The target is a MoaD/ThiS family protein from Chloroflexota.

Target sequence: MKSKIKVTVKLYGVLRKHRPAGAPGEAHHSFELDLQKGATVAKLADHLGIQAGSFSAVAINGEAAGEDRLLQDGDEVRLFPPSAGG

Starting binder sequence: SKEVIALKKEIIANKNDIKDSKFFYKKFKKKLKNHGDELSERAKKLTIKLVKTHKKLIKELKEEVKIVSAKLAIAKLKDNQ

Structure prediction before any mutation:
């Protein structure tokens, strides 16, 4: 039973520091990430070492999404830092 | 110098983020205006959150570009010593 999915991730602003070491390309480029099938956006963030509350907005395939959204193979995930002032 | 190169790369990355955020801000603000009544309550809340997030992110990144650009100017002067 194959249980892995592959997604493309782009991190914005201060979240760029969580880009995996050795990922090809520049700091503002997207990167691929393998996750277990059934992973949510929240699980993806945890995998990257992004603490709860360190991102507040998510776009998946160009649409607004919540952190509980299940990821699918081929999803394009964009994470944005918190919108709250300070 | 390594410092000059790193600061230039940081400016490029921040400007790229600003470009993307302006695109998303315009896209989702237009979606709320033209199709907001067609969204579920949850989808509408998430879209509003994205609009607010991008408005703030653009402002913060423009300030960060100014700060990093000032650091770059100083670093270039050090290289001329």
């Amino acid at each position: 039973m194959k249980s892995k999915i592959k997604v493309t991730v782009k991190l914005y602003g201060v979240l760029r520091k969580h880009r995996p070491a050795g990922a090809p390309g520049e700091a503002h480029h997207s990167f691929e990430l393998d996750l277990q099938k059934g992973a949510t956006v929240a699980k993806l963030a945890d995998h990257l070492g992004i603490q709860a509350g360190s991102f507040s907005a998510v776009a998946i395939n160009g649409e607004a999404a919540g952190e509980d959204r299940l990821l699918q193979d081929g999803d394009e995930v964009r994470l944005f830092p918190p919108s709250a002032g300070g | 110098s390594k410092e000059v190169i790193a600061l230039k790369k940081e400016i490029i990355a921040n400007k790229n983020d600003i470009k993307d955020s302006k695109f998303f801000y315009k896209k989702f603000k237009k979606k709320l205006k033209n199709h907001g009544d067609e969204l579920s309550e949850r989808a509408k809340k998430l879209t509003i959150k994205l609009v607010k997030t991008h408005k703030k992110l653009i402002k913060e990144l423009k300030e960060e570009v100014k700060i990093v650009s000032a650091k770059l100017a100083i670093a270039k002067l050090k290289d001329n010593q």

All structures and outcomes here come from computational prediction, and none has been measured in an experiment.

The first candidate makes T53F and H54L in the binder's second helix, where T53 rests on target A57 and H54 on target F80. The result is a predicted loss. F53 lies against target S56 and S83 instead, and L54 keeps F80, but binder F24 loses its contact with that ring. Either substitution may disturb the packing around F80.

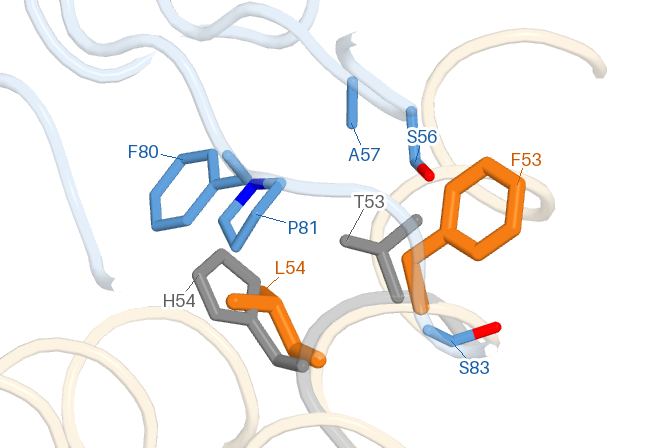
T53F and H54L near target S56, A57, F80 and S83, with old side chains gray, new ones orange and target residues blue. Throughout, dashed lines are the polar contacts of just the one model drawn; only those that persist from model to model count as bonds in the text.

Next come K49V and L50K. Binder K49 hydrogen-bonds to the backbone of target S56, while L50 sits on target A57, A64 and F80. The predicted loss is large, and no reliable bound arrangement emerges. Placing a charge on that nonpolar patch is a plausible cause, though valine also cannot supply lysine's hydrogen bond.

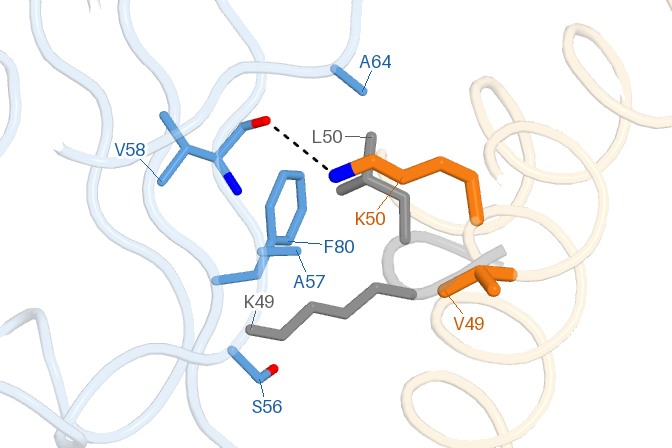
L50K and K49V beside target S56, A57, A64 and F80.

D20E and L46E alter binder D20, which forms a salt bridge with target K10 and a hydrogen bond with Y12, and L46, which covers target A65 and G66. This candidate is predicted to bind more weakly. E20 preserves the aspartate's interactions and E46 adds target A64, so the contacts do not explain the loss. A carboxylate may be poorly suited to those small, uncharged residues.

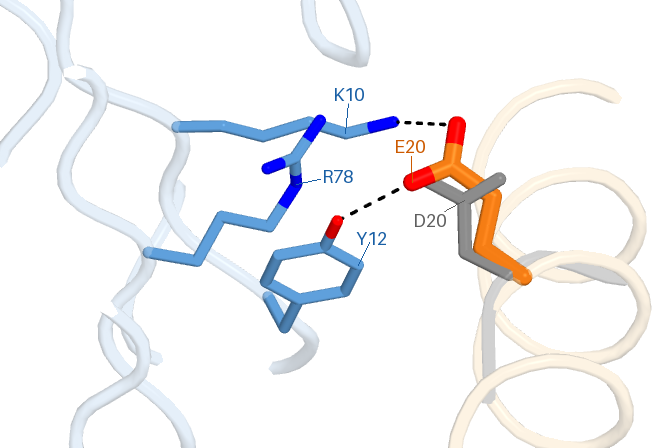
D20E with target K10, Y12 and R78.

F24Y and T53L replace the binder phenylalanine lying across target R78 and F80 and the threonine on target A57. A large predicted loss follows. Y24 hydrogen-bonds to R78 but leaves F80, while L53 trades A57 for F80. The new bond apparently cannot make up for the rearranged packing.

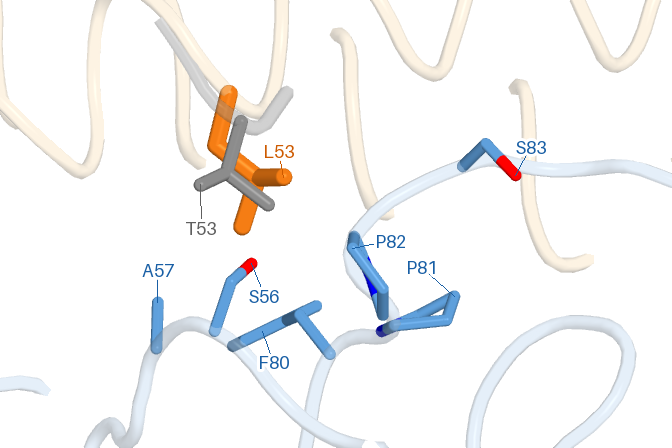
T53L near target A57 and F80.

F24Y returns with K49N, again changing the ring on target R78 and F80, now alongside the lysine bonded to target S56. Binding is predicted to weaken. N49 retains the backbone hydrogen bond but not the packing on S56, and Y24 once more loses F80. That recurrence suggests the hydroxyl is unhelpful, although tyrosine is never tried alone.

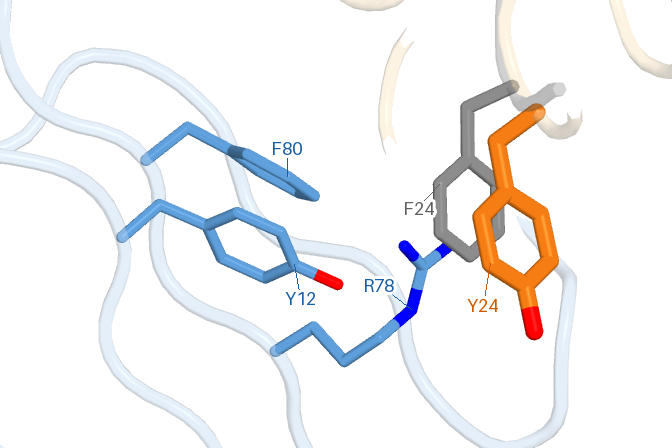
F24Y with target Y12, R78 and F80.

N14D changes a first-helix asparagine that hydrogen-bonds to target R16, and its companion E60D changes a residue with no lasting target contact. Together they bring a predicted gain. D14 forms a salt bridge with R16, while D60 stays unengaged; binder A13 also reaches target H28, and T53 reaches F80. The charge pairing is the likeliest reason. Both substitutions are carried forward.

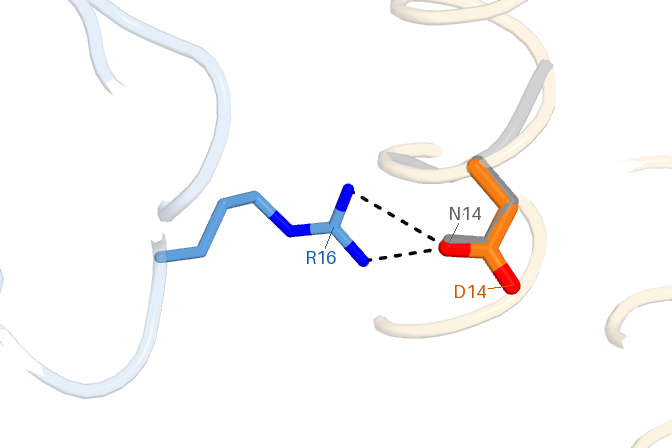
N14D beside target R16.

The following candidate combines N16S and L50M. Binder N16 hydrogen-bonds to target K10 and touches H28, and L50 occupies the patch of target A57, A64 and F80. It is predicted to bind more tightly than the best design so far. S16 keeps only H28, but M50 extends to target V58 and A59, and binder K27 gains a salt bridge with target E63. Flexible methionine probably fills the patch more fully. Both substitutions stay, joining N14D and E60D.

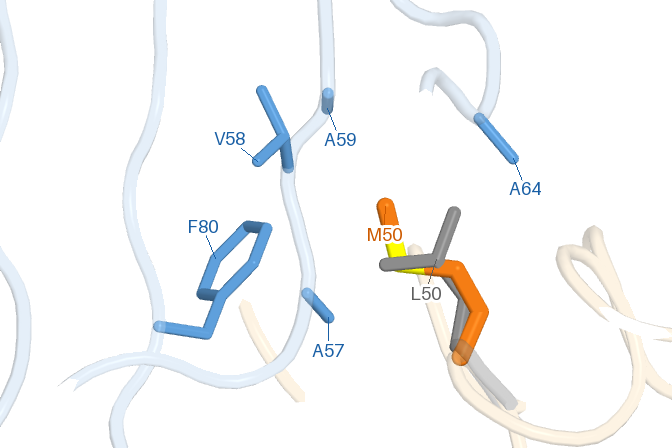
L50M against target A57, V58, A59, A64 and F80.

H54L, at the histidine on target F80, is now paired with S69K, at a position without steady target contact. Predicted binding is essentially unchanged, and neither is kept. L54 still meets F80, binder F24 again loses it, and K69 finds no partner. This tolerance hints that T53F drove the earlier loss, though the surrounding design has since changed.

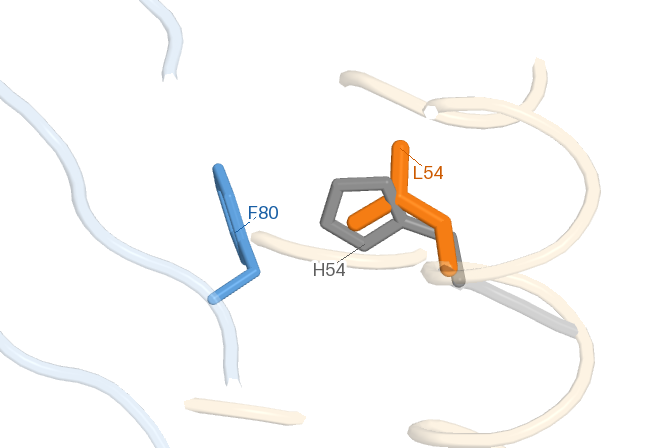
H54L next to target F80.

L46Y and M50F put aromatic rings in place of the leucine on target A65 and the methionine on the nonpolar patch. The candidate is predicted to bind much more weakly. F50 touches the same residues as methionine, and Y46 adds a hydrogen bond to target D68, yet binder A13 and D14 both lose target R16. The bulkier pair may shift how the whole binder sits.

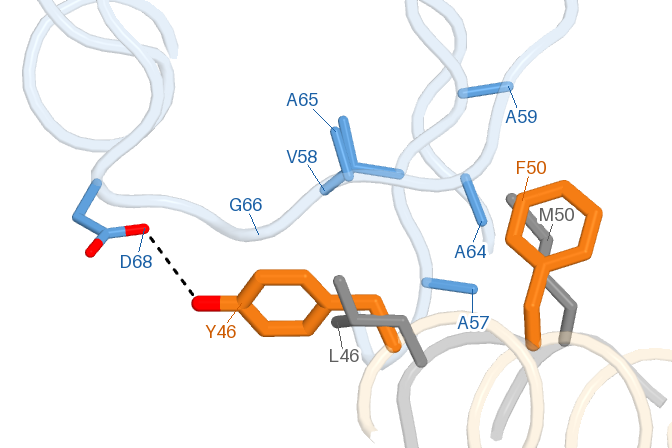
M50F and L46Y with target A57, V58, A59, A64, A65 and D68.

A13Q and M50R change the alanine against target R16 and H28 and that same methionine. Predicted binding falls sharply, leaving no dependable model of the complex. Lysine at position 50 accompanied the same result, so the patch probably rejects positive charge, although A13Q may contribute.

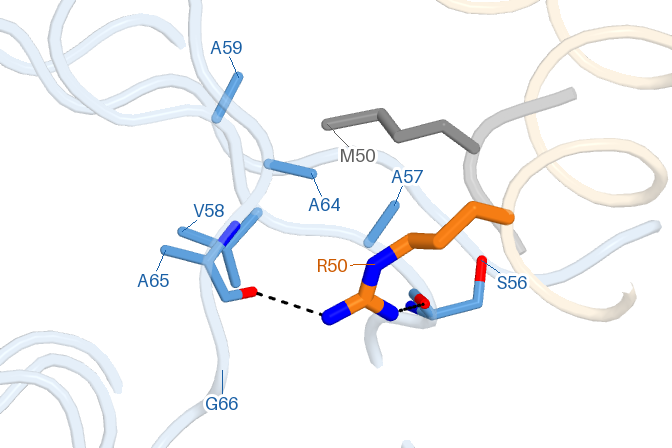
M50R near target A57, V58, A59 and A64.

D17F is tried with K56I. Binder D17 touches target Y12, hydrogen-bonds to the G13 backbone and pairs with R16; K56 lies along target S83 and A84. The outcome is a predicted loss. F17 contacts target Y12, G13, F80 and P81, while I56 only grazes P82. Both D17's and D14's salt bridges to R16 disappear, which likely outweighs the added nonpolar contact.

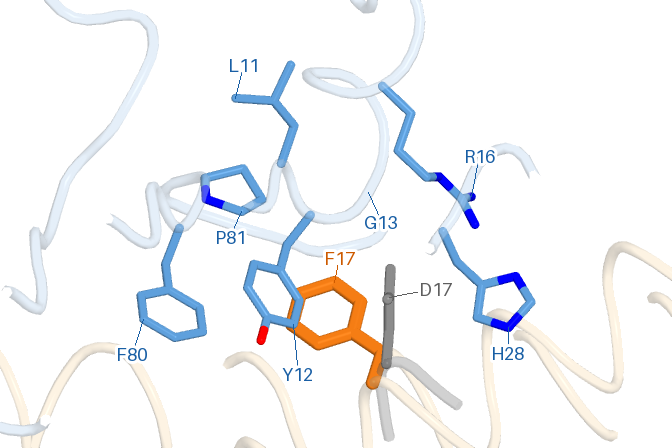
D17F among target Y12, G13, R16, F80 and P81.

K9R and K31M alter binder lysines that form salt bridges with target E26 and E63, respectively. The prediction shows no real change, so the best design so far stands. R9 maintains its bridge, whereas M31 merely brushes E63. The bridge from position 31 seems dispensable, perhaps because binder K27 also pairs with E63.

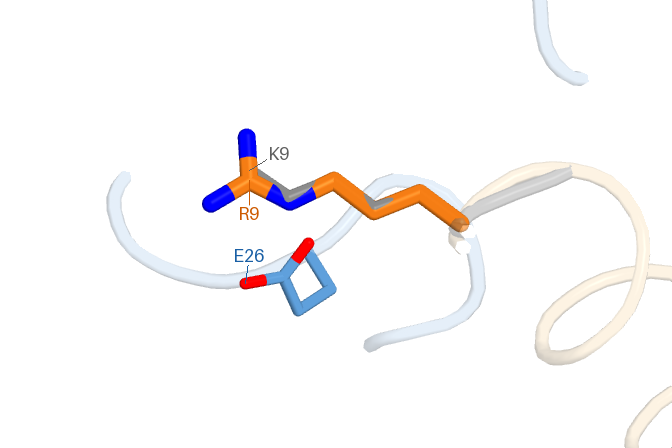
K9R beside target E26.

F24I and L57P replace the ring now spanning target A59, R78 and F80 and the leucine on target P81. This candidate suffers a large predicted loss. I24 retains only F80, P57 meets target S83 instead, and binder A13 and D14 lose R16. Isoleucine covers less surface and proline tends to distort a helix, so either could be responsible.

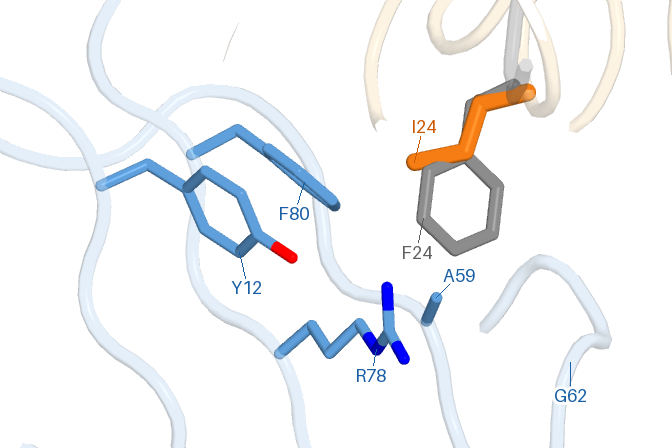
F24I with target A59, R78 and F80.

K9R and D17F are then combined, at the lysine paired with target E26 and the aspartate engaging target Y12, G13 and R16. Weaker binding is predicted. R9 scarcely reaches E26, and F17 repeats its earlier packing, with both salt bridges to R16 gone again. Since K9R was tolerated in another pairing, D17F is the likelier cause.

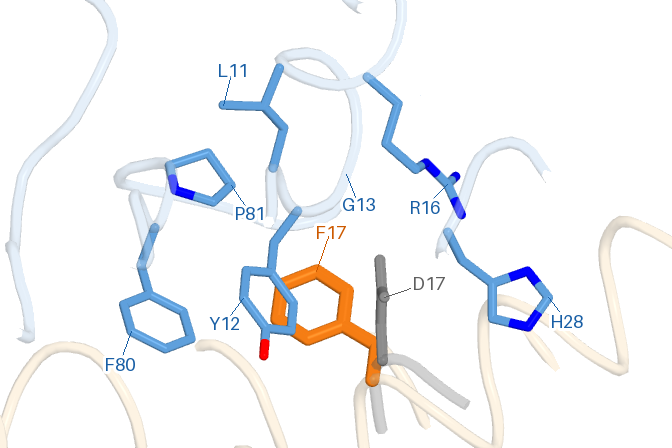
D17F near target Y12, G13, R16 and F80.

A13L and D20N change the alanine on target R16 and H28 and the aspartate bonded to target K10 and Y12. They yield a predicted loss. L13 keeps alanine's partners and N20 still hydrogen-bonds to Y12, but the K10 salt bridge goes, as does binder D14's bridge to R16. Lost charge pairing may be the cost, possibly compounded by crowding from leucine.

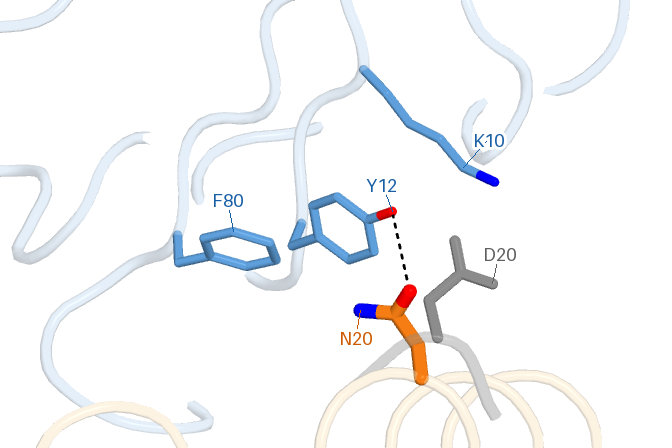
D20N with target K10 and Y12.

F28M and K56M affect the ring on target E63 and A64 and the lysine along target S83 and A84. Predicted binding stays about level, and neither is adopted. M28 makes only glancing contact around E63, while M56 holds S83 alone. Both positions appear to have some latitude.

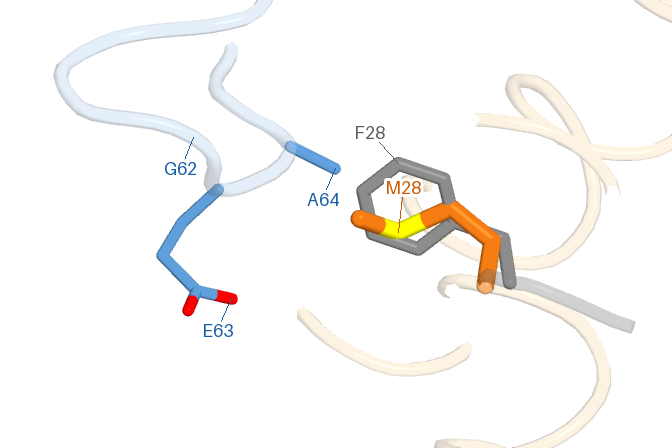
F28M near target G62, E63 and A64.

A13P and R42F replace the alanine against target R16 and H28 and an arginine paired with target D68. The candidate is predicted to bind more weakly. P13 keeps only H28, and F42 hardly meets target G66. The missing salt bridge and proline's strain on the first helix are both reasonable explanations.

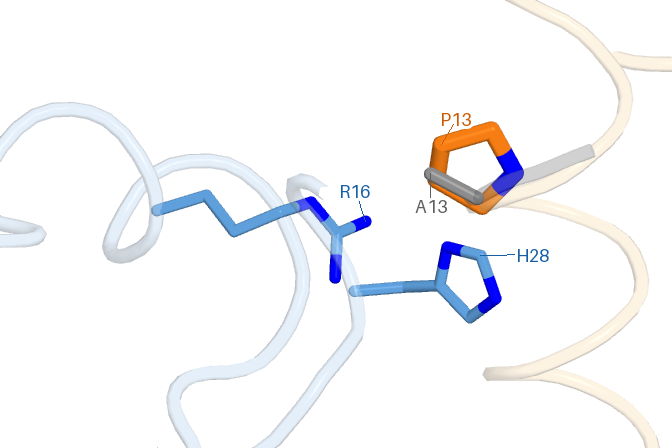
A13P beside target R16 and H28.

The best design overall carries N14D, N16S, L50M and E60D, and is predicted to bind far more tightly than the start, with a confidently modelled interface.

Final sequence: SKEVIALKKEIIADKSDIKDSKFFYKKFKKKLKNHGDELSERAKKLTIKMVKTHKKLIKDLKEEVKIVSAKLAIAKLKDNQ

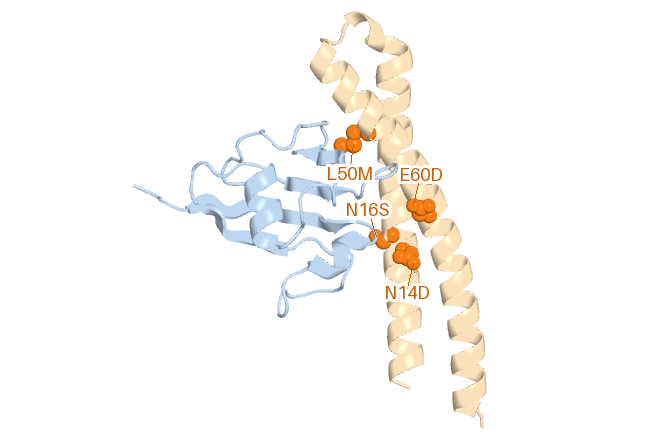
The final complex, with the target pale blue, the binder pale orange and side chains that differ from the start as orange spheres.

The predictions favor a binder that pairs acidic residues on its first helix with the target's basic ones: D14 and D17 for target R16, and D20 for target K10 and Y12. Beside them, they favor a nonpolar center, with binder F24 across target A59, R78 and F80, and flexible M50 covering target A57, V58, A59, A64 and F80. Binder A13, L46, T53 and L57 are best left modest in size, and R42 is worth keeping opposite target D68. Positions 9, 28, 31, 54 and 56 look more forgiving.

Because substitutions came in pairs, the warnings are inferences. The clearest is against positive charge at binder position 50. Predicted losses also accompany aromatic rings at 17, 46, 50 or 53, tyrosine or isoleucine at 24, an acid at 46, a neutral residue at 20 and proline within either helix. Added contacts tend not to help when they come at the expense of the salt bridges to target R16.